# Tuning a minibinder against NicR

The target is the HTH-type transcriptional repressor NicR, from Pseudomonadota.

Target sequence: MAQLGARPGFLIRRLHQIHVALFAEECGVFGITPVQYSIMCVAQARPGLDQSELTQEVGVDRATLANVLARLEKRALVRRERTTRDRRLKRVYLTETGAALLEEMAEPARRAHARTIAALTGGDRDAFLDALTRLVIAGNEYGRAPMRIG

Starting binder: SRRTTFRQYLRAFAMYAEEQGDAMSDEEQVEQARAFLAIRRDPRLATTPEGDREARQVVAVFKEVLARGTDDLDPFLDAVEANRGDYAVLFADD

Every structure and outcome here is a computer prediction, untested by experiment.

## Side chains along the binder's first two helices

The binder's Met15 rests on the target's Gly31 and Thr33, while its Tyr16 hydrogen-bonds to target His16 and touches Val20. Is M15H+Y16F bad news for binding?

Yes, predicted binding suffers badly, so the starting design remains the baseline. His15 only grazes the target, and Phe16 keeps both neighbours but lacks the hydrogen-bonding hydroxyl. Either loss could matter.

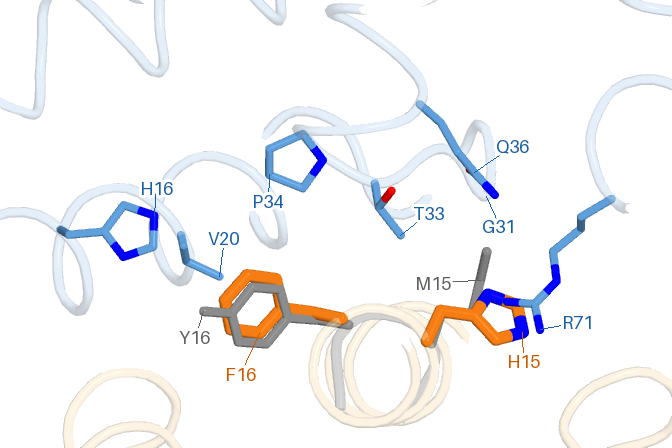
M15H+Y16F, with old side chains in gray, new ones in orange, and target residues, including His16, Val20 and Thr33, in blue. Dashes in these pictures mark polar contacts in a single prediction; only those that persist from model to model count as bonds in the text.

Would R2K+M15V+E31Q tighten or loosen the grip? Besides Met15, it replaces binder Arg2 and Glu31, which form salt bridges with target Glu104 and Arg14, respectively.

Loosen it, the model says. Lys2 has no lasting contact, Val15 lies against target Thr33 and Arg71, and Gln31 hydrogen-bonds to Arg14. The lost charge pairing may contribute.

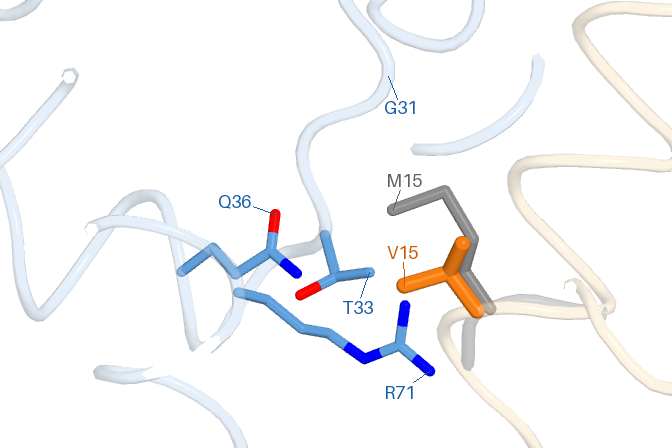
M15V beside target Gly31, Thr33 and Arg71.

Binder Glu27 pairs with target Arg13, Glu28 skims target Arg13 and Gln17, and Ile39 nestles against target Ala21, Leu22 and Glu25. Is E27W+E28L+I39M enhancing, neutral or detrimental?

Strongly detrimental to predicted affinity. Met39 keeps the same partners and Leu28 leans on Gln17, but Trp27 merely brushes the surface. Extra hydrophobic bulk seems a poor trade for acidic side chains near an arginine.

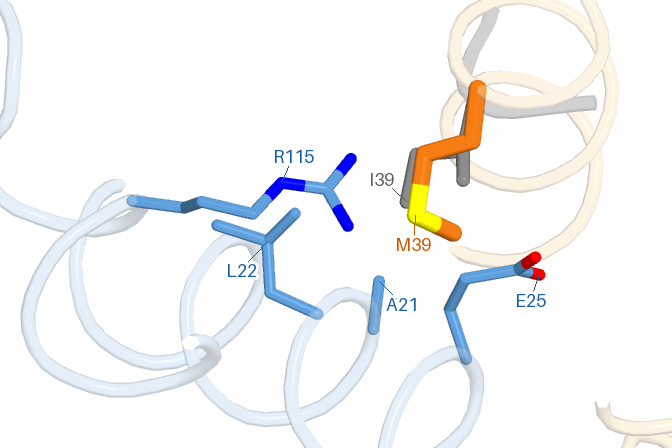
I39M among target Ala21, Leu22 and Glu25.

Does E27K+E31G+I39M spell trouble? Along with Ile39, it changes the binder's partners for target Arg13 and Arg14.

Yes, computed binding drops steeply. Lys27 finds no stable partner, Gly31 holds Arg14 only through a backbone hydrogen bond, and Met39 keeps the old contacts. The target's arginines probably prefer negative charge nearby.

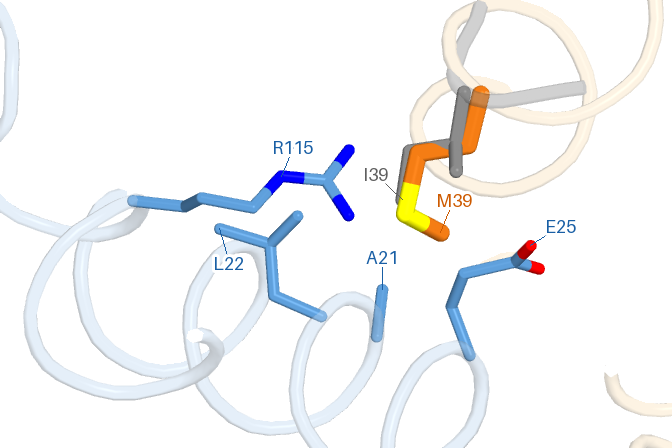
I39M with target Leu22, Glu25 and Arg115.

Binder Glu18 forms a salt bridge with target Arg71. Would Y16E+E18V+E28A, which also replaces the ring on target Val20, firm up or relax the hold?

Relax it greatly, by prediction. The model cannot place this binder reliably, so there are no new contacts to interpret. Putting a charge beside hydrophobic Val20 is one possible cause.

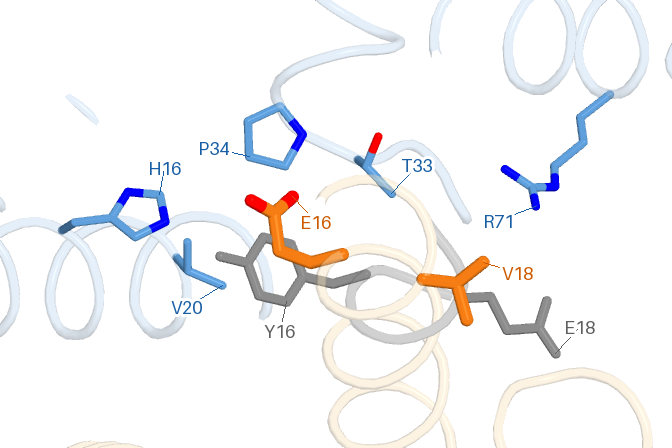
Y16E+E18V with target His16, Val20 and Arg71.

Binder Phe13 covers target Val20 and Ala21, while Glu28 hardly engages. Does F13M+E28K help, hurt or do nothing?

It hurts modelled affinity considerably. Met13 retains only Val20, Lys28 grazes target Gln17, and binder Tyr9 lets go of Ala21. Thinner packing or a positive charge near target Arg13 could be responsible.

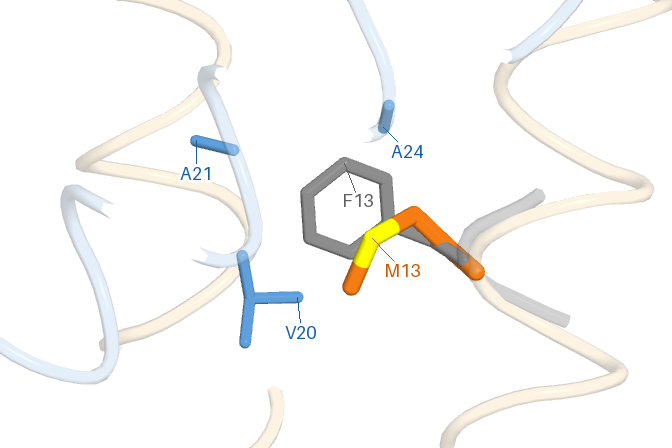
F13M next to target Val20, Ala21 and Ala24.

Is E18I+E31Q+A35G a setback for binding? The original residues pair with target Arg71, pair with Arg14 and lightly touch Ala21, respectively.

Yes, a large predicted setback. Ile18 and Gly35 scarcely reach the target, and Gln31 makes no consistent contact. Beyond the missing charges, flexible glycine may destabilize the binder's second helix.

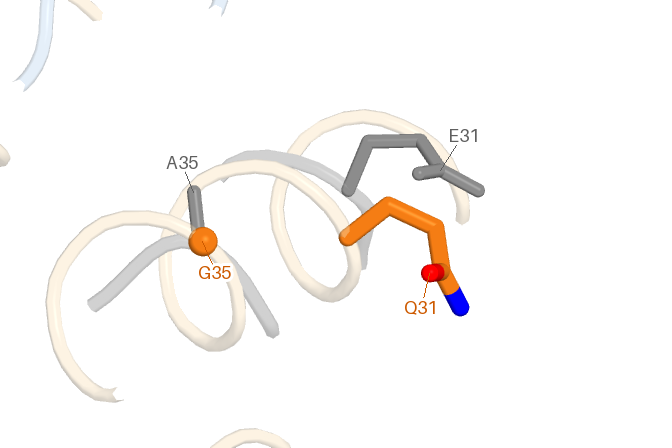
E31Q+A35G, with the old binder laid onto the new pose.

## The target surface from His16 to Gln36

Binder Tyr9 lies across target Ala21, Ala24 and Glu25, hydrogen-bonding to Ala21's backbone. Binder Glu19 hydrogen-bonds to target Thr33 and Gln36 and touches Val68. Would Y9M+M15S+E19L tighten or loosen the grip?

Loosen it drastically in the model, which settles on no dependable arrangement. Leucine cannot make Glu19's side-chain hydrogen bonds, a plausible cause, though the other mutations may share the blame.

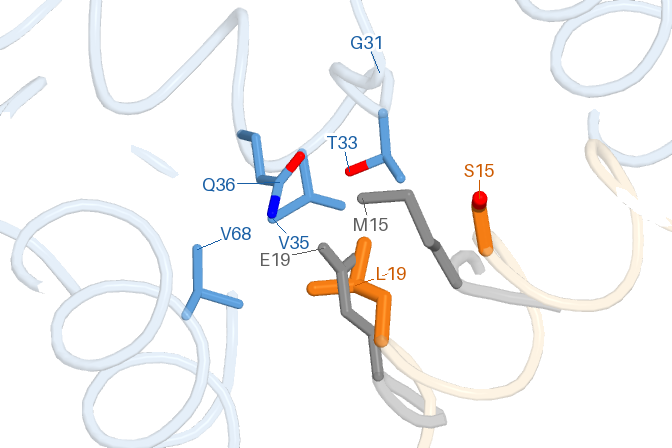
M15S+E19L with target Thr33, Gln36 and Val68.

How should we classify Y9E+E27V, which replaces that same tyrosine and the partner of target Arg13: enhancing, neutral or detrimental?

Very detrimental to computed affinity. Glu9 still touches target Ala24 and Glu25, but Val27 disengages. Salt bridges from binder Glu31 to target Arg14 and binder Arg40 to target Glu25 also vanish. Glu9 may be repelling Glu25.

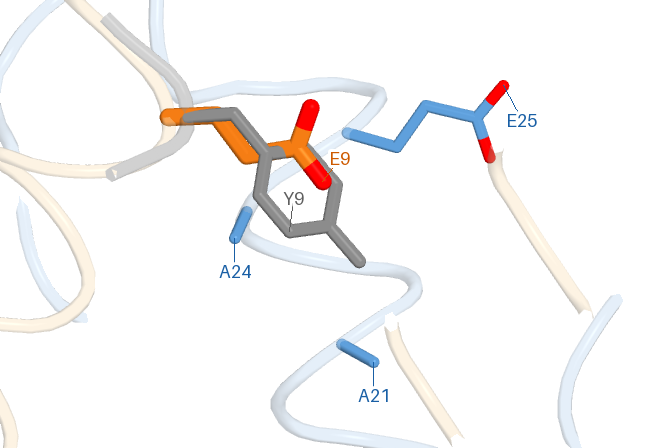
Y9E beside target Ala21, Ala24 and Glu25.

Binder Tyr9, Ala35 and Ile39 all meet target Ala21, though Ala35 only faintly. Is Y9L+A35I+I39V bad news?

No, it's neutral news: predicted binding is about level, and the baseline stays. Leu9 keeps target Ala24, Ile35 reaches target Arg14, Gln17 and Ile18, and Val39 keeps its neighbours. New packing may offset the lost tyrosine hydrogen bond, or that bond may matter little.

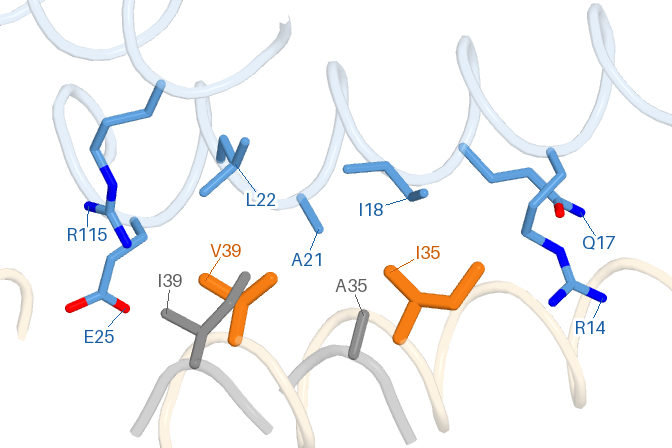
A35I+I39V with target Arg14, Gln17, Ile18 and Leu22.

Would Y16F+E18A+E27P strengthen or weaken the hold? These binder positions make polar contacts with target His16, Arg71 and Arg13, respectively.

Weaken it sharply, according to the prediction. Phe16 stays against target His16 and Val20 without a hydrogen bond, while Ala18 and Pro27 lose touch. Proline may also distort its helix, so the missing hydroxyl cannot be singled out.

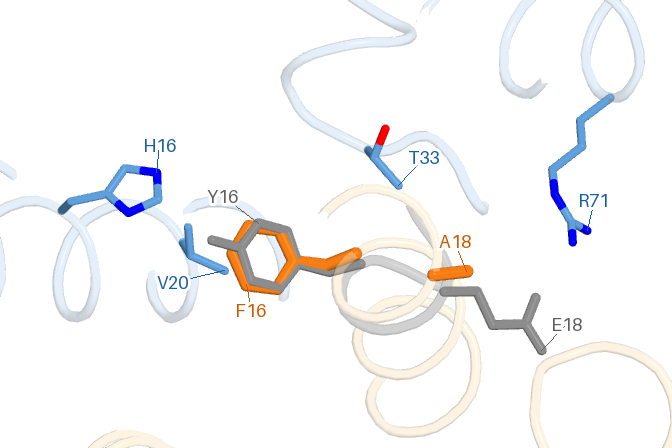
Y16F+E18A near target His16, Val20 and Arg71.

## The binder's second helix and its surroundings

Binder Ile39 sits on target Ala21, Leu22 and Glu25, whereas binder Pro43 and Arg56 have no regular target contact. Is I39V+P43K+R56E helpful, neutral or harmful?

Helpful: predicted affinity rises, and all three mutations enter the baseline. Val39 keeps the same partners, and Lys43 and Glu56 stay off the target. Binder Gln32 now presses on target Gln17 and Val20, while binder Glu31 loses its bridge to Arg14 and hydrogen-bonds to Gln17. Removing proline might steady the second helix, but no mutation is tested alone.

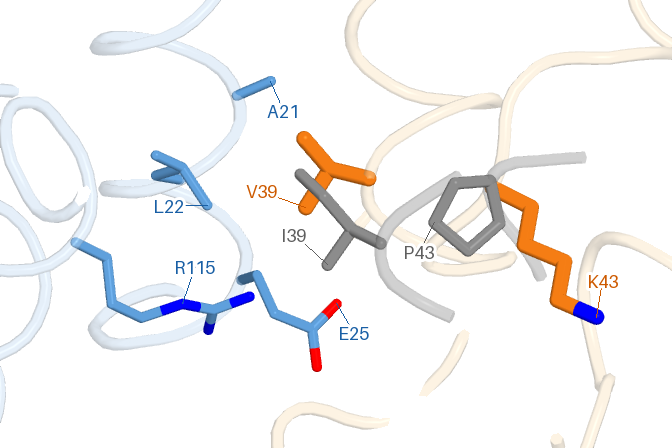
I39V+P43K with target Ala21, Leu22 and Glu25.

In this baseline, binder Glu19 hydrogen-bonds to target Thr33, and binder Glu31 and Arg40 pair with target Arg13 and Glu25. Does E19L+E31D+R40M cost binding?

Yes, the expected cost is heavy, and no trustworthy binding arrangement emerges. Leucine and methionine cannot reproduce those polar interactions, and the shorter aspartate may struggle to reach its partner.

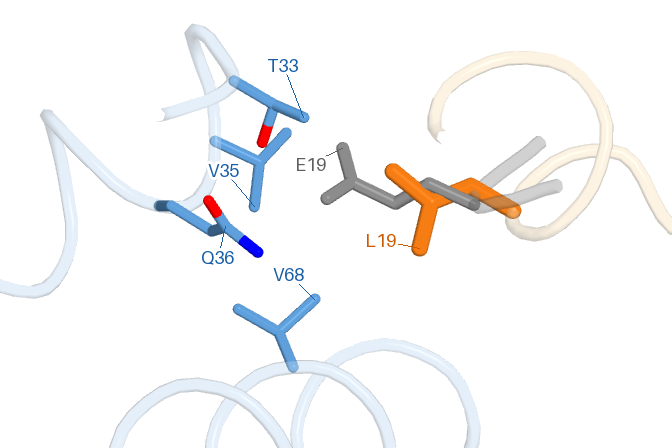
E19L near target Thr33, Gln36 and Val68, with the variant laid onto the earlier design's pose.

Neither binder Ala33, in the second helix, nor Val59, in the third, stays in contact with NicR. Would A33L+V59I tighten or loosen the grip?

Tighten it, the model predicts, and both join the baseline. Neither new side chain engages the target. Elsewhere, binder Tyr9 regains its hydrogen bond to target Ala21, Lys43 meets target Glu25, and Glu18 loses its bridge to target Arg71. Better packing inside the binder is possible, but the contacts don't settle the cause.

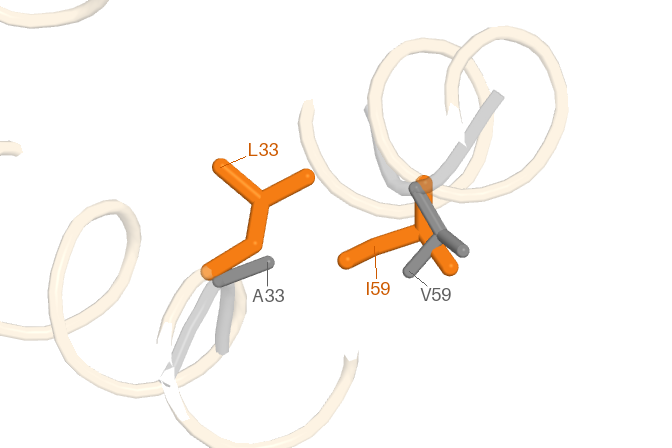
A33L+V59I within the binder.

Where does Y16G+E28M+K43R fall: enhancing, neutral or detrimental? Binder Tyr16 holds target His16 and Val20, Glu28 skirts target Arg13 and Gln17, and Lys43 touches target Glu25.

Detrimental to predicted affinity. Arg43 adds a salt bridge to Glu25, but Gly16 only grazes target Thr33, and Met28 hardly reaches Gln17. Losing the tyrosine probably outweighs the new charge pair.

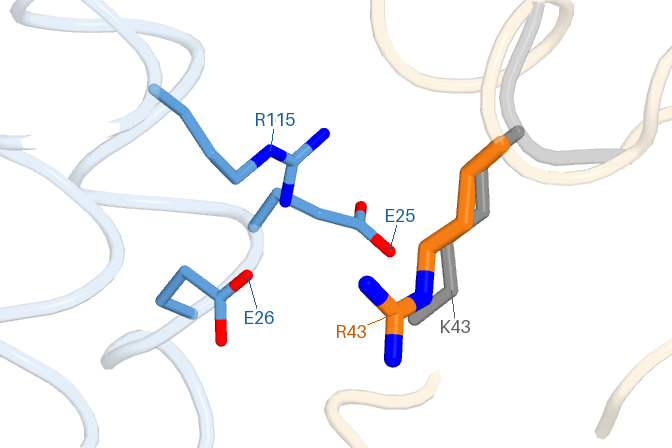
K43R beside target Glu25, Glu26 and Arg115.

Binder Gln8 touches target Val29, and binder Tyr9 and Gln32 hydrogen-bond to the target backbone at Ala21 and Gln17. Is Q8M+Y9V+Q32L bad news for binding?

No, computed binding is roughly unchanged, and the baseline stands. Met8 keeps Val29, Val9 skims target Ala24 and Glu25, and Leu32 rests on target Gln17 and Val20. Those backbone hydrogen bonds appear dispensable in this combination.

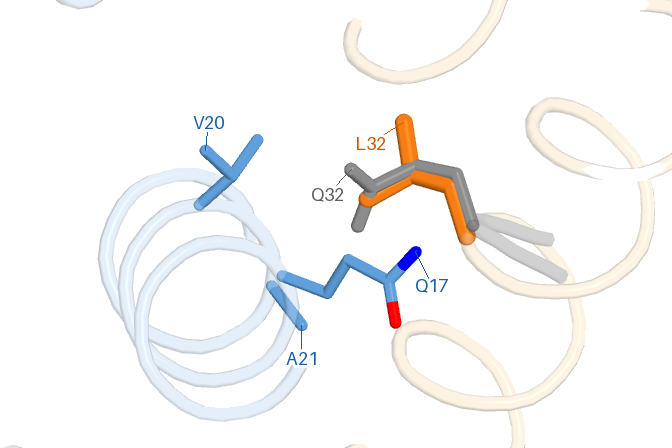
Q32L among target Gln17, Val20 and Ala21.

## The interface as a whole

The best design carries A33L+I39V+P43K+R56E+V59I and is predicted to bind far better than the start.

Final sequence: SRRTTFRQYLRAFAMYAEEQGDAMSDEEQVEQLRAFLAVRRDKRLATTPEGDREAEQVIAVFKEVLARGTDDLDPFLDAVEANRGDYAVLFADD

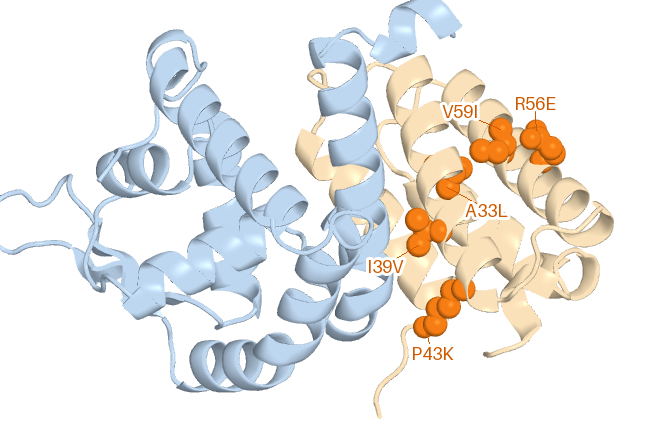
The final complex, with the target in pale blue, the binder in pale orange and mutated side chains as orange spheres.

The predictions favor hydrophobic cover over target Val20, Ala21, Leu22 and Ala24, supplied here by binder Tyr9, Ala12, Tyr16, Phe36 and Val39. They favor keeping the binder's Met15 against target Gly31 and Thr33, and a hydrogen-bonding aromatic at binder position 16. Around that patch they favor polar partners: binder Glu19 for target Thr33, acidic Glu31 for target Arg13 or Arg14, and basic Arg40 for target Glu25. Because mutations come in groups, each preference is an inference.

Binder position 9 accepts leucine or valine, and position 32 leucine, in the combinations tried. Combinations that strip acids from the binder's Glu18, Glu19, Glu27 or Glu31, replace its Phe13 or Tyr16, or put an acid beside target Glu25 all fare poorly and are best avoided. The predictions instead favor preserving the contact chemistry while adjusting helical positions that do not directly face the target.